The target is a histidine kinase from Bacteroidota, possibly a single domain of it.

Target sequence: MNNIFSMNLSRCRNSTGEKVLTDINALADEYLRLSYHGLRARDKNFNADFSTDFDPDLPKVNVVPQDIGRVLLNLINNTFQAVKEVENPKVVVATKHIDNTVQITVSDNGPGIPEAIKDKIFQPFFTTKPTGQGTGLGLSLSYDIVKAHGGSIKIESNENEGATFTIELPI

Starting minibinder: SEEEKEERIREIAENYQDEYFDIIKDFGKRFKKLEDEDDEEEDKLLDELHKALDELDKDEEKEVQAVLAQ

Computed backbone of the complex, before any changes:
């Protein structure tokens, strides 16, 4: 078990394209909608309120669009899953230009993430999901992609107050 | 070695995410082509997507378990 964390992470295969100046608002809107369809396919009773809060003057960012799309799809999927038992589930994807970065946030009104595990959720093979719900690699691979773009990803949450994943990408 | 197993599992997961992404993008285009309020066609697409994702999930699980068993 502990040997799993000794993996060599220098070989990232998710970075398979050329970086291009990318409209992050358009990308985030696309993957929010795609994530919702994917979750509906797995559970036709799934229903959540989702919205966007985009900075209309957001600068374009030099990224591999498919790589960032994969990150967004994974984060938004996790966020929809977190709210599926909430009475009035809500998910918000927002963007903001801050200094020399573009910030993307994915927020929910779900149960949040306990402080004890916040540092662990990005570790390879870490999961709180039932057996057979994945390999526990989605967040660690997302972390690797964002780092490969020179960015950062973090979580802000208090238990029972929802969670916000924040991606920052340099301009 | 255990390091080789971890690297193979990472490759399986990366391939899964690539395939998941391709499947979702393809069905996303098909959903965009539907008329609003075409519930029967939407249900058919959701059923097809469900089957595709279920097969992908089962394939990934089998590949991971095979690596762990060695």
């Amino acid at each position: 078990m502990n040997n799993i964390f000794s993996m060599n992470l220098s070989r990232c295969r998710n970075s398979t394209g050329e970086k291009v100046l990318t409209d992050i608002n358009a990308l985030a809107d696309e993957y929010l909608r795609l994530s919702y369809h994917g979750l509906r396919a797995r559970d036709k009773n799934f229903n959540a309120d989702f919205s966007t809060d985009f900075d209309p003057d957001l600068p374009k960012v030099n990224v591999v669009p498919q790589d960032i799309g994969r990150v967004l799809l994974n984060l938004i999927n996790n966020t929809f899953q977190a709210v599926k038992e909430v009475e009035n589930p809500k998910v918000v994807v927002a963007t903001k230009h801050i200094d020399n970065t573009v910030q993307i946030t994915v927020s929910d009104n779900g149960p949040g993430i306990p402080e004890a595990i916040k540092d662990k959720i990005f570790q390879p093979f870490f999961t709180t999901k039932p057996t057979g719900q994945g390999t526990g690699l989605g967040l660690s691979l997302s972390y690797d992609i964002v780092k490969a773009h020179g960015g950062s990803i973090k979580i802000e949450s208090n238990e029972n107050e929802g969670a916000t994943f924040t991606i920052e990408l340099p301009i | 070695s255990e390091e080789e197993k971890e690297e193979r599992i990472r490759e399986i997961a990366e391939n899964y995410q690539d395939e998941y992404f391709d499947i979702i993008k393809d069905f996303g285009k098909r959903f965009k082509k539907l008329e609003d309020e075409d519930d029967e066609e939407e249900d058919k697409l959701l059923d097809e997507l469900h089957k595709a994702l279920d097969e992908l999930d089962k394939d990934e699980e089998k590949e991971v378990q095979a690596v762990l068993a060695q």

Structures and outcomes alike were computed, with each effect judged by how a model scored the interface and nothing measured in a lab.

## Round 1: E11M/Q17N

On the binder's first helix, E11 formed a salt bridge with target R11, while Q17 grazed target L137, G138 and L141. The calculation disfavored the pair, so the starting design remained the current lead. M11 found no steady partner, N17 rested against target L141, and binder Y16 lost its hydrogen bond to target R42. The missing polar contacts may explain the drop, though neither change was tested alone.

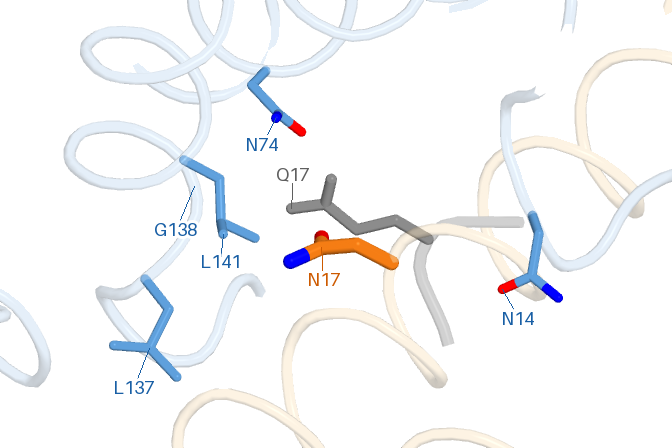
Q17N near target L137, G138 and L141, with the old side chain gray, the new one orange and target residues blue. Only one of the repeated predictions is pictured each time, with dashes for its possible hydrogen bonds; some don't hold up in repeat predictions, and the text doesn't count them.

## Round 2: H50F/L53I

On the second helix, H50 lay against target A41 and hydrogen-bonded to its backbone, and L53 leaned on target R42. This variant was far inferior by the score and was dropped. The model could not place it reliably. Phenylalanine cannot make histidine's hydrogen bond, which is one possible cause.

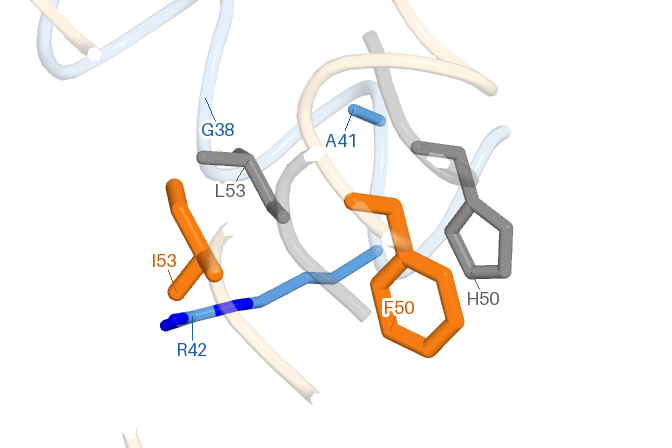
H50F/L53I beside target G38, A41 and R42.

## Round 3: E60Y

E60, further along the second helix, only brushed T135 in a target loop. Tyrosine here was favored by the calculation, and the variant became the current lead. Y60 packed against T135, which also gained a contact with binder Y16 and a hydrogen bond with binder Q17. The broad ring probably helped seat this loop, outweighing losses that included a salt bridge from binder R10 to target D144.

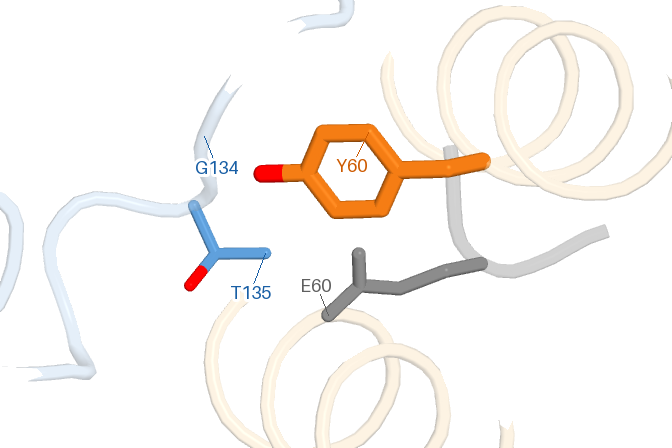
E60Y next to target G134 and T135.

## Round 4: D18W

D18, on the first helix, formed salt bridges with target R13 and R70. Tryptophan was expected to hurt binding and was not kept. It lay against target R11 and R70, and binder F21 and K25 gained contacts, but a bulky neutral ring probably suited this arginine-rich patch less than a small acid.

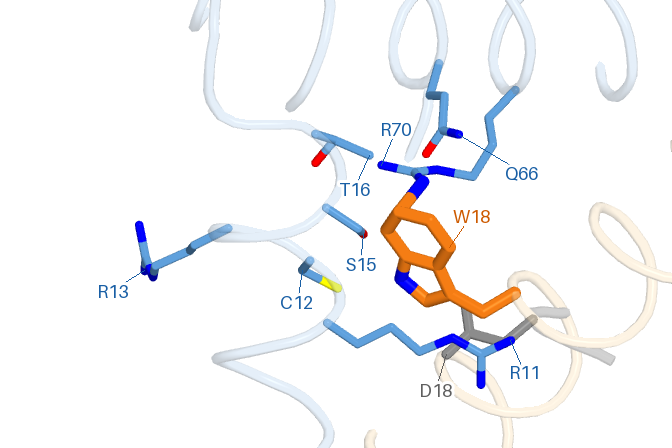
D18W among target R11, R13, Q66 and R70.

## Round 5: E6M

Near the binder's N-terminus, E6 made only glancing contact with target F125. The score was essentially unmoved by methionine, so the current lead stood. M6 did settle against F125, a reasonable hydrophobic pairing, but this extra contact apparently added little.

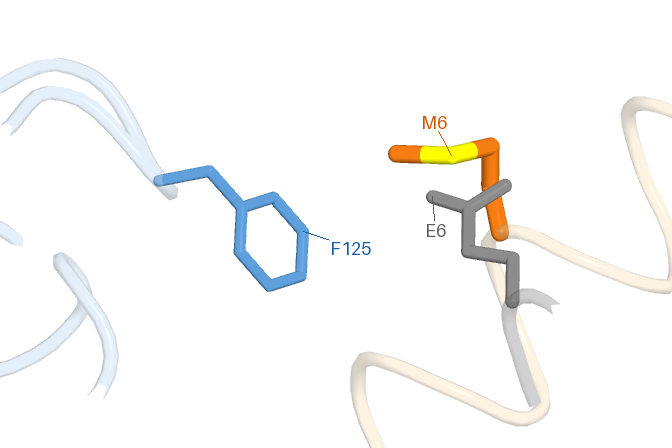
E6M beside target F125.

## Round 6: D18E

This change lengthened the binder acid that paired with target R13 and R70. The calculation was indifferent, and D18 stayed. E18 lost both salt bridges and only skimmed R70. Those bridges therefore seemed dispensable, and tryptophan's earlier penalty may have come from its bulk or from removing the negative charge.

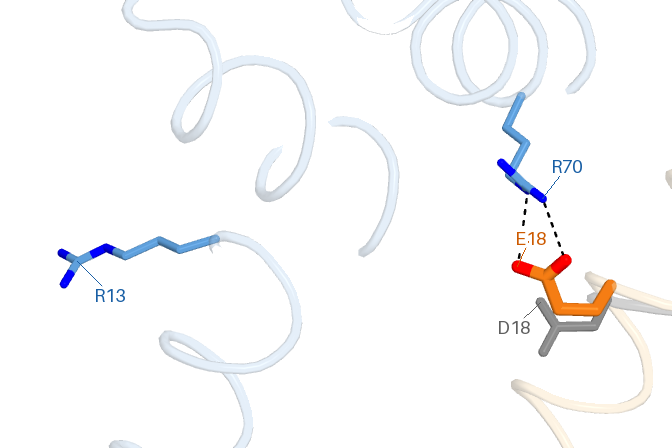
D18E near target R13 and R70.

## Round 7: R10K/Y20K

On the first helix, R10 rested on target F125, while Y20 packed against target L73 and hydrogen-bonded to target N77. The double change was inferior by the score and was set aside. K10 kept the F125 contact, but K20 lost both of tyrosine's interactions and brought a positive charge close to target R42, which lost its bond to binder Y16. Position 20 was thus the likelier source of trouble.

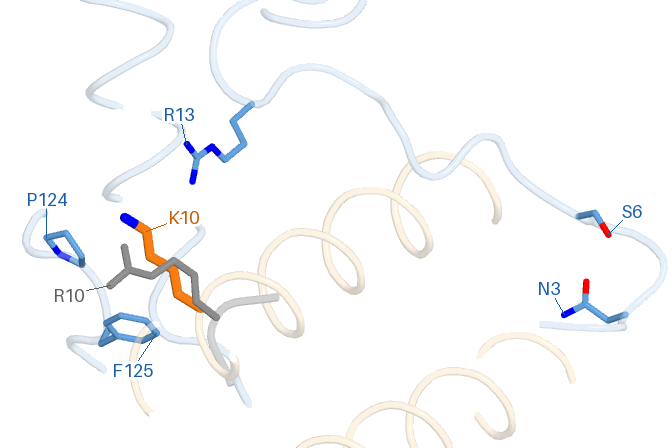
R10K with target R13, P124 and F125.

## Round 8: H50V/L53Q

Binder H50 supplied the hydrogen bond to the backbone of target A41, and L53 lay against target R42. The calculation strongly disfavored this pair, leaving the current lead in place. V50 touched A41 and R42, and Q53 touched R42, but the backbone bond was gone and the binder shifted. Despite a new salt bridge from binder D54 to R42, binder Y16, L46 and L49 all lost contacts. As in round 2, H50 may have been needed to fix the helix's position, although L53 changed both times too.

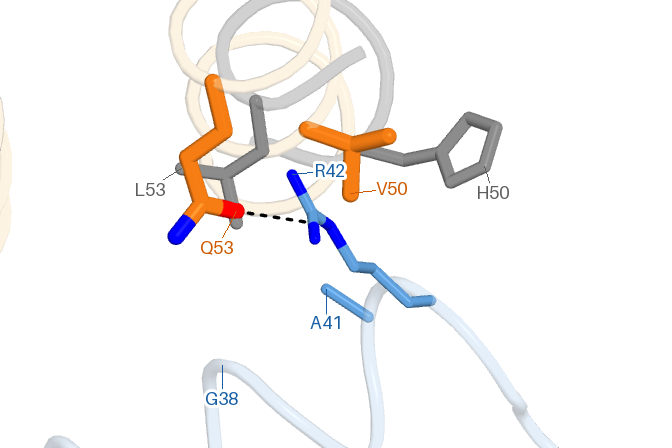
H50V/L53Q against target G38, A41 and R42.

## Round 9: Y16E

From the first helix, Y16 hydrogen-bonded to target R42 and packed against target T135. Glutamate was expected to hurt and was rejected. E16 held no lasting contact with the target. Although its charge complements arginine, it probably lacked the reach and flat surface that let tyrosine serve both partners.

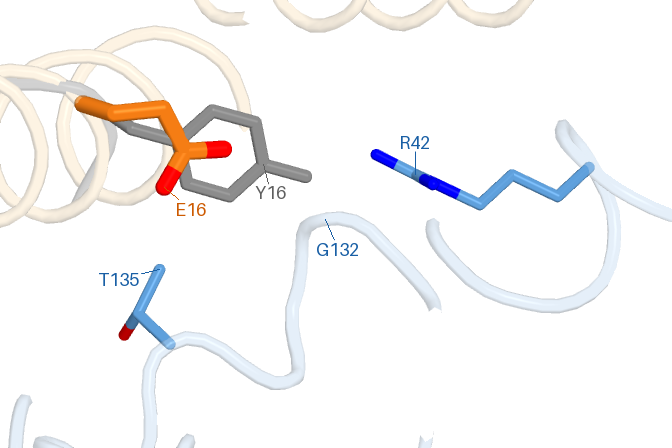
Y16E with target R42, G132 and T135.

## Round 10: L49F/D57E

On the second helix, L49 touched target A41, and D57 formed a salt bridge with target R42. By the score, the variant was greatly inferior, and it went no further. No trustworthy binding pose emerged, so contacts could not explain the result. Both side chains grew, and either might have disturbed a close fit.

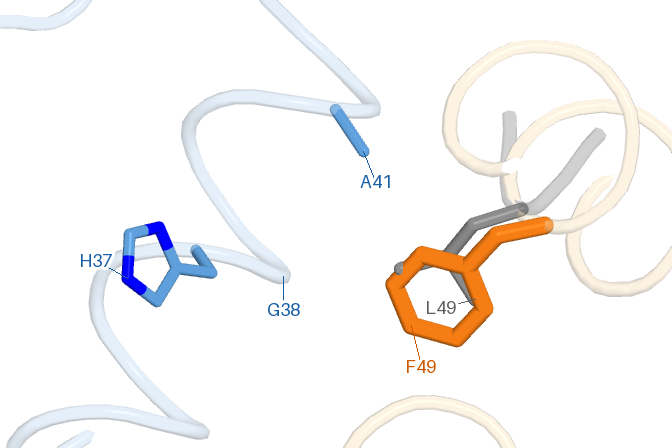
L49F near target H37, G38 and A41.

## Round 11: F21Y/L53I

F21, on the first helix, packed against target Y31 and R70, while binder L53 contacted target R42. The calculation disfavored these changes, and neither was kept. Y21 added a hydrogen bond to target Y31, and I53 still touched R42. However, binder Y20 lost its bond to target N77, and binder R10 and I24 lost packing, so the new bond may have come at its neighbors' expense. The milder penalty suggested that L53I alone did not explain round 2.

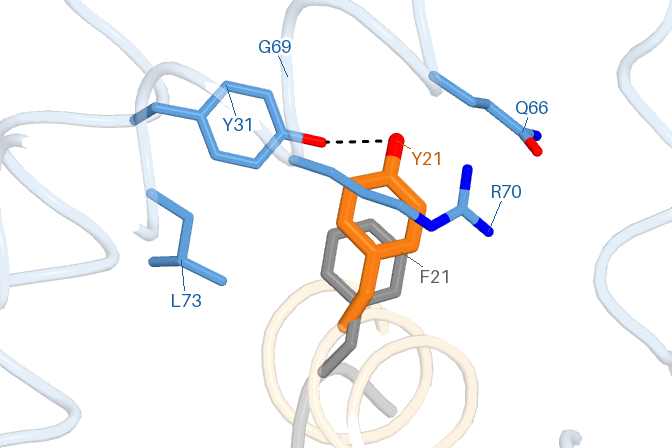
F21Y among target Y31, Q66, R70 and L73.

## Round 12: D57A

This round changed only D57, the binder's salt-bridge partner for target R42. Alanine was expected to hurt severely and was discarded. A57 hardly reached R42, binder Y16 lost its hydrogen bond to that arginine, and binder L46 left target R40. The aspartate probably held R42 in position for other contacts as well as balancing its charge.

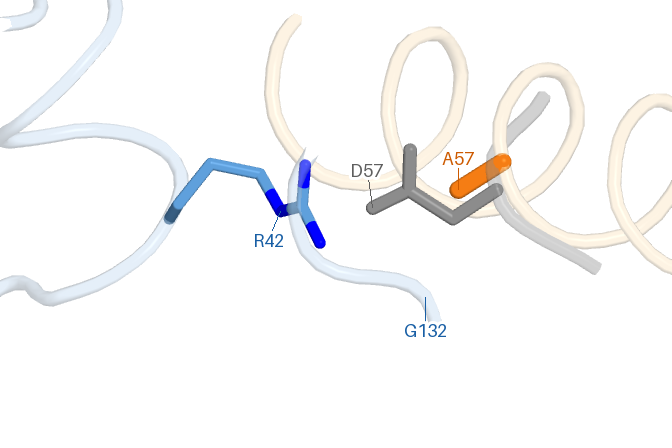
D57A beside target R42 and G132.

## Round 13: Y20P/D57L

Binder Y20 engaged target L73 and N77, and binder D57 paired with target R42. Replacing both was heavily disfavored by the calculation, so the current lead held. The model found no convincing way to dock the variant. Proline tends to break helices and leucine cannot form a salt bridge, so either change could have been responsible.

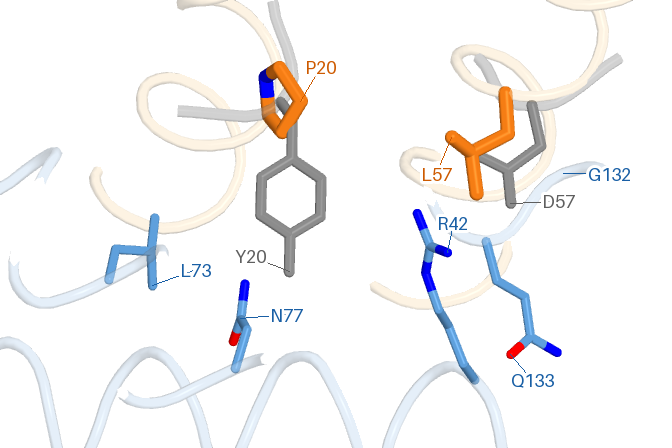
Y20P/D57L laid onto the earlier design's pose, near target R42, L73 and N77.

## Round 14: Q17E/F31Y

On the first helix, Q17 hydrogen-bonded to target T135, and F31 lay against target H37. The variant was superior by the score and took over as the current lead. E17 kept the T135 bond, packed against target T135 and L137, and made a backbone hydrogen bond with target R70. Binder Y31 still touched H37. Elsewhere, binder K25 gained a hydrogen bond to target Q66, while binder I9 and L46 lost contacts. The richer network around E17 was a plausible cause, but the changes were not tested separately.

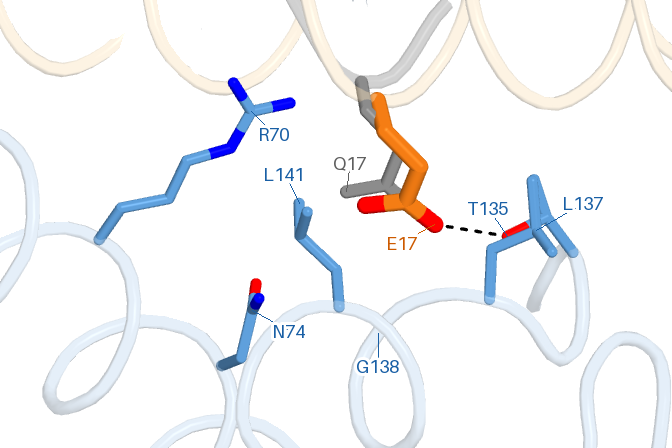
Q17E among target R70, N74, T135 and L137.

## Round 15: I24V/E37G

I24, on the first helix, packed against target L34 and L73, whereas E37 in the binder's loop had no steady target partner. Together the changes were expected to hurt, and they were left behind. V24 retained both contacts and G37 made none, so the contacts offered no clear explanation. Valine may have filled the space less well, or glycine may have loosened the loop.

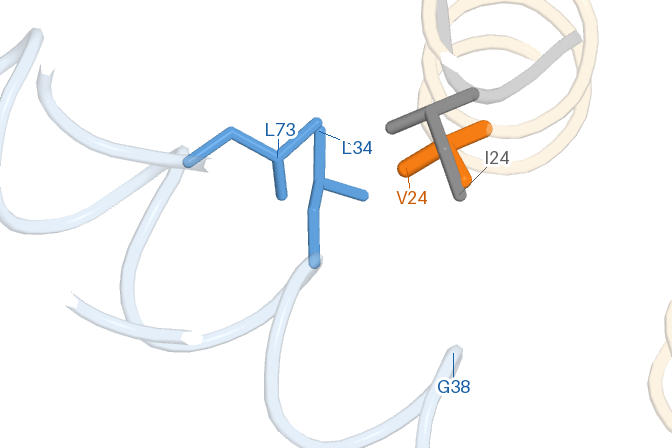
I24V with target L34, G38 and L73.

## Round 16: L53D

In the current lead, L53 lay against target G38 and R42. Aspartate proved inferior by the score, and leucine stayed. D53 formed a salt bridge with R42 but lost the G38 contact, and binder Y20 lost its packing against target R42 and L73. Nonpolar bulk here seemed more valuable than another acid for R42.

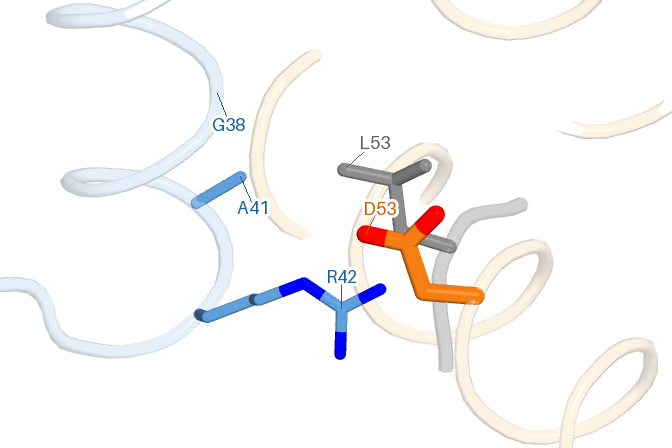
L53D beside target G38, A41 and R42.

## Round 17: E6M/L49Q

Binder E6 now had no steady target contact, and binder L49 packed against target H37 and A41. The calculation favored the pair, and both changes were carried forward. M6 just grazed target F125, and Q49 kept the A41 contact. Binder D43 gained a salt bridge with target K44 and binder L46 returned to target R40 and A41, while binder Y20 and F27 lost some packing. Since E6M had been neutral on an earlier lead, L49Q may have contributed more, but it was never tried alone.

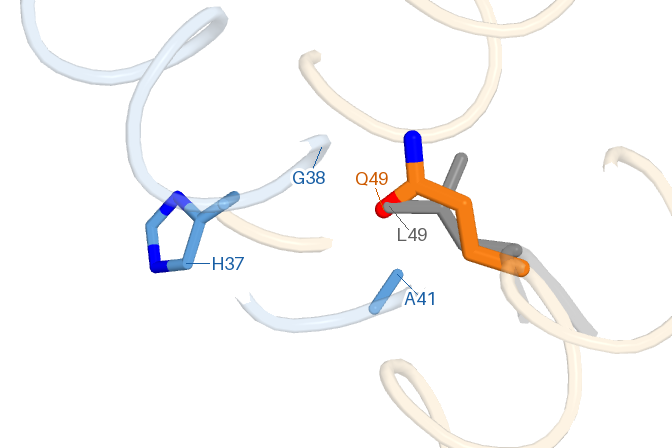
L49Q near target H37, G38 and A41.

## What this target wants

The best design combined E6M, Q17E, F31Y, L49Q and E60Y. It was far superior to the start by the score, and its interface was predicted with confidence.

Final minibinder: SEEEKMERIREIAENYEDEYFDIIKDFGKRYKKLEDEDDEEEDKLLDEQHKALDELDKDYEKEVQAVLAQ

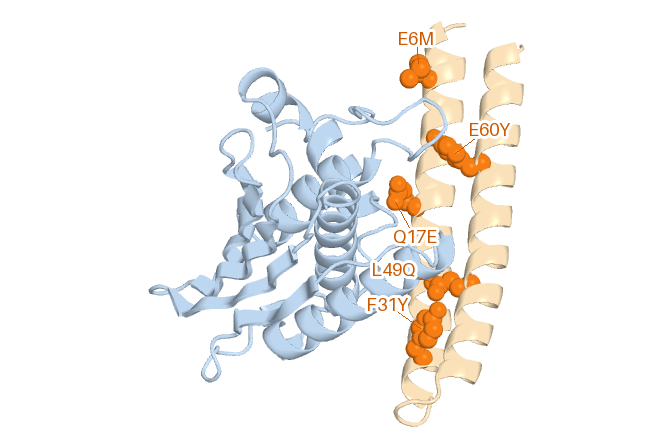
The final complex, with the target pale blue, the binder pale orange and side chains that differ from the start as orange spheres.

The predictions favor a binder that surrounds target R42, using aspartate at binder position 57 for a salt bridge, tyrosine at 16 for a hydrogen bond and leucine at 53 for packing. Nearby, they support keeping binder H50 bonded to the backbone of target A41. At target T135 they favor tyrosine at binder position 60, the only gain traced to a single change. Glutamate at 17, tyrosine at 31 and glutamine at 49 were each favored as part of a pair.

Along the first helix, the favored designs kept Y20, F21 and I24 as large hydrophobic side chains against target Y31, L34 and L73, with Y20 also bonding to target N77. Either acid served at binder position 18, facing target R13 and R70.

The predictions argue against removing the acid at 57, putting an acid at 16 or 53, or placing tryptophan at 18. Less certainly, because they came in pairs, they also discourage replacing H50 and putting lysine or proline at 20. A new salt bridge or hydrogen bond was not enough for a predicted gain when the packing around it was lost.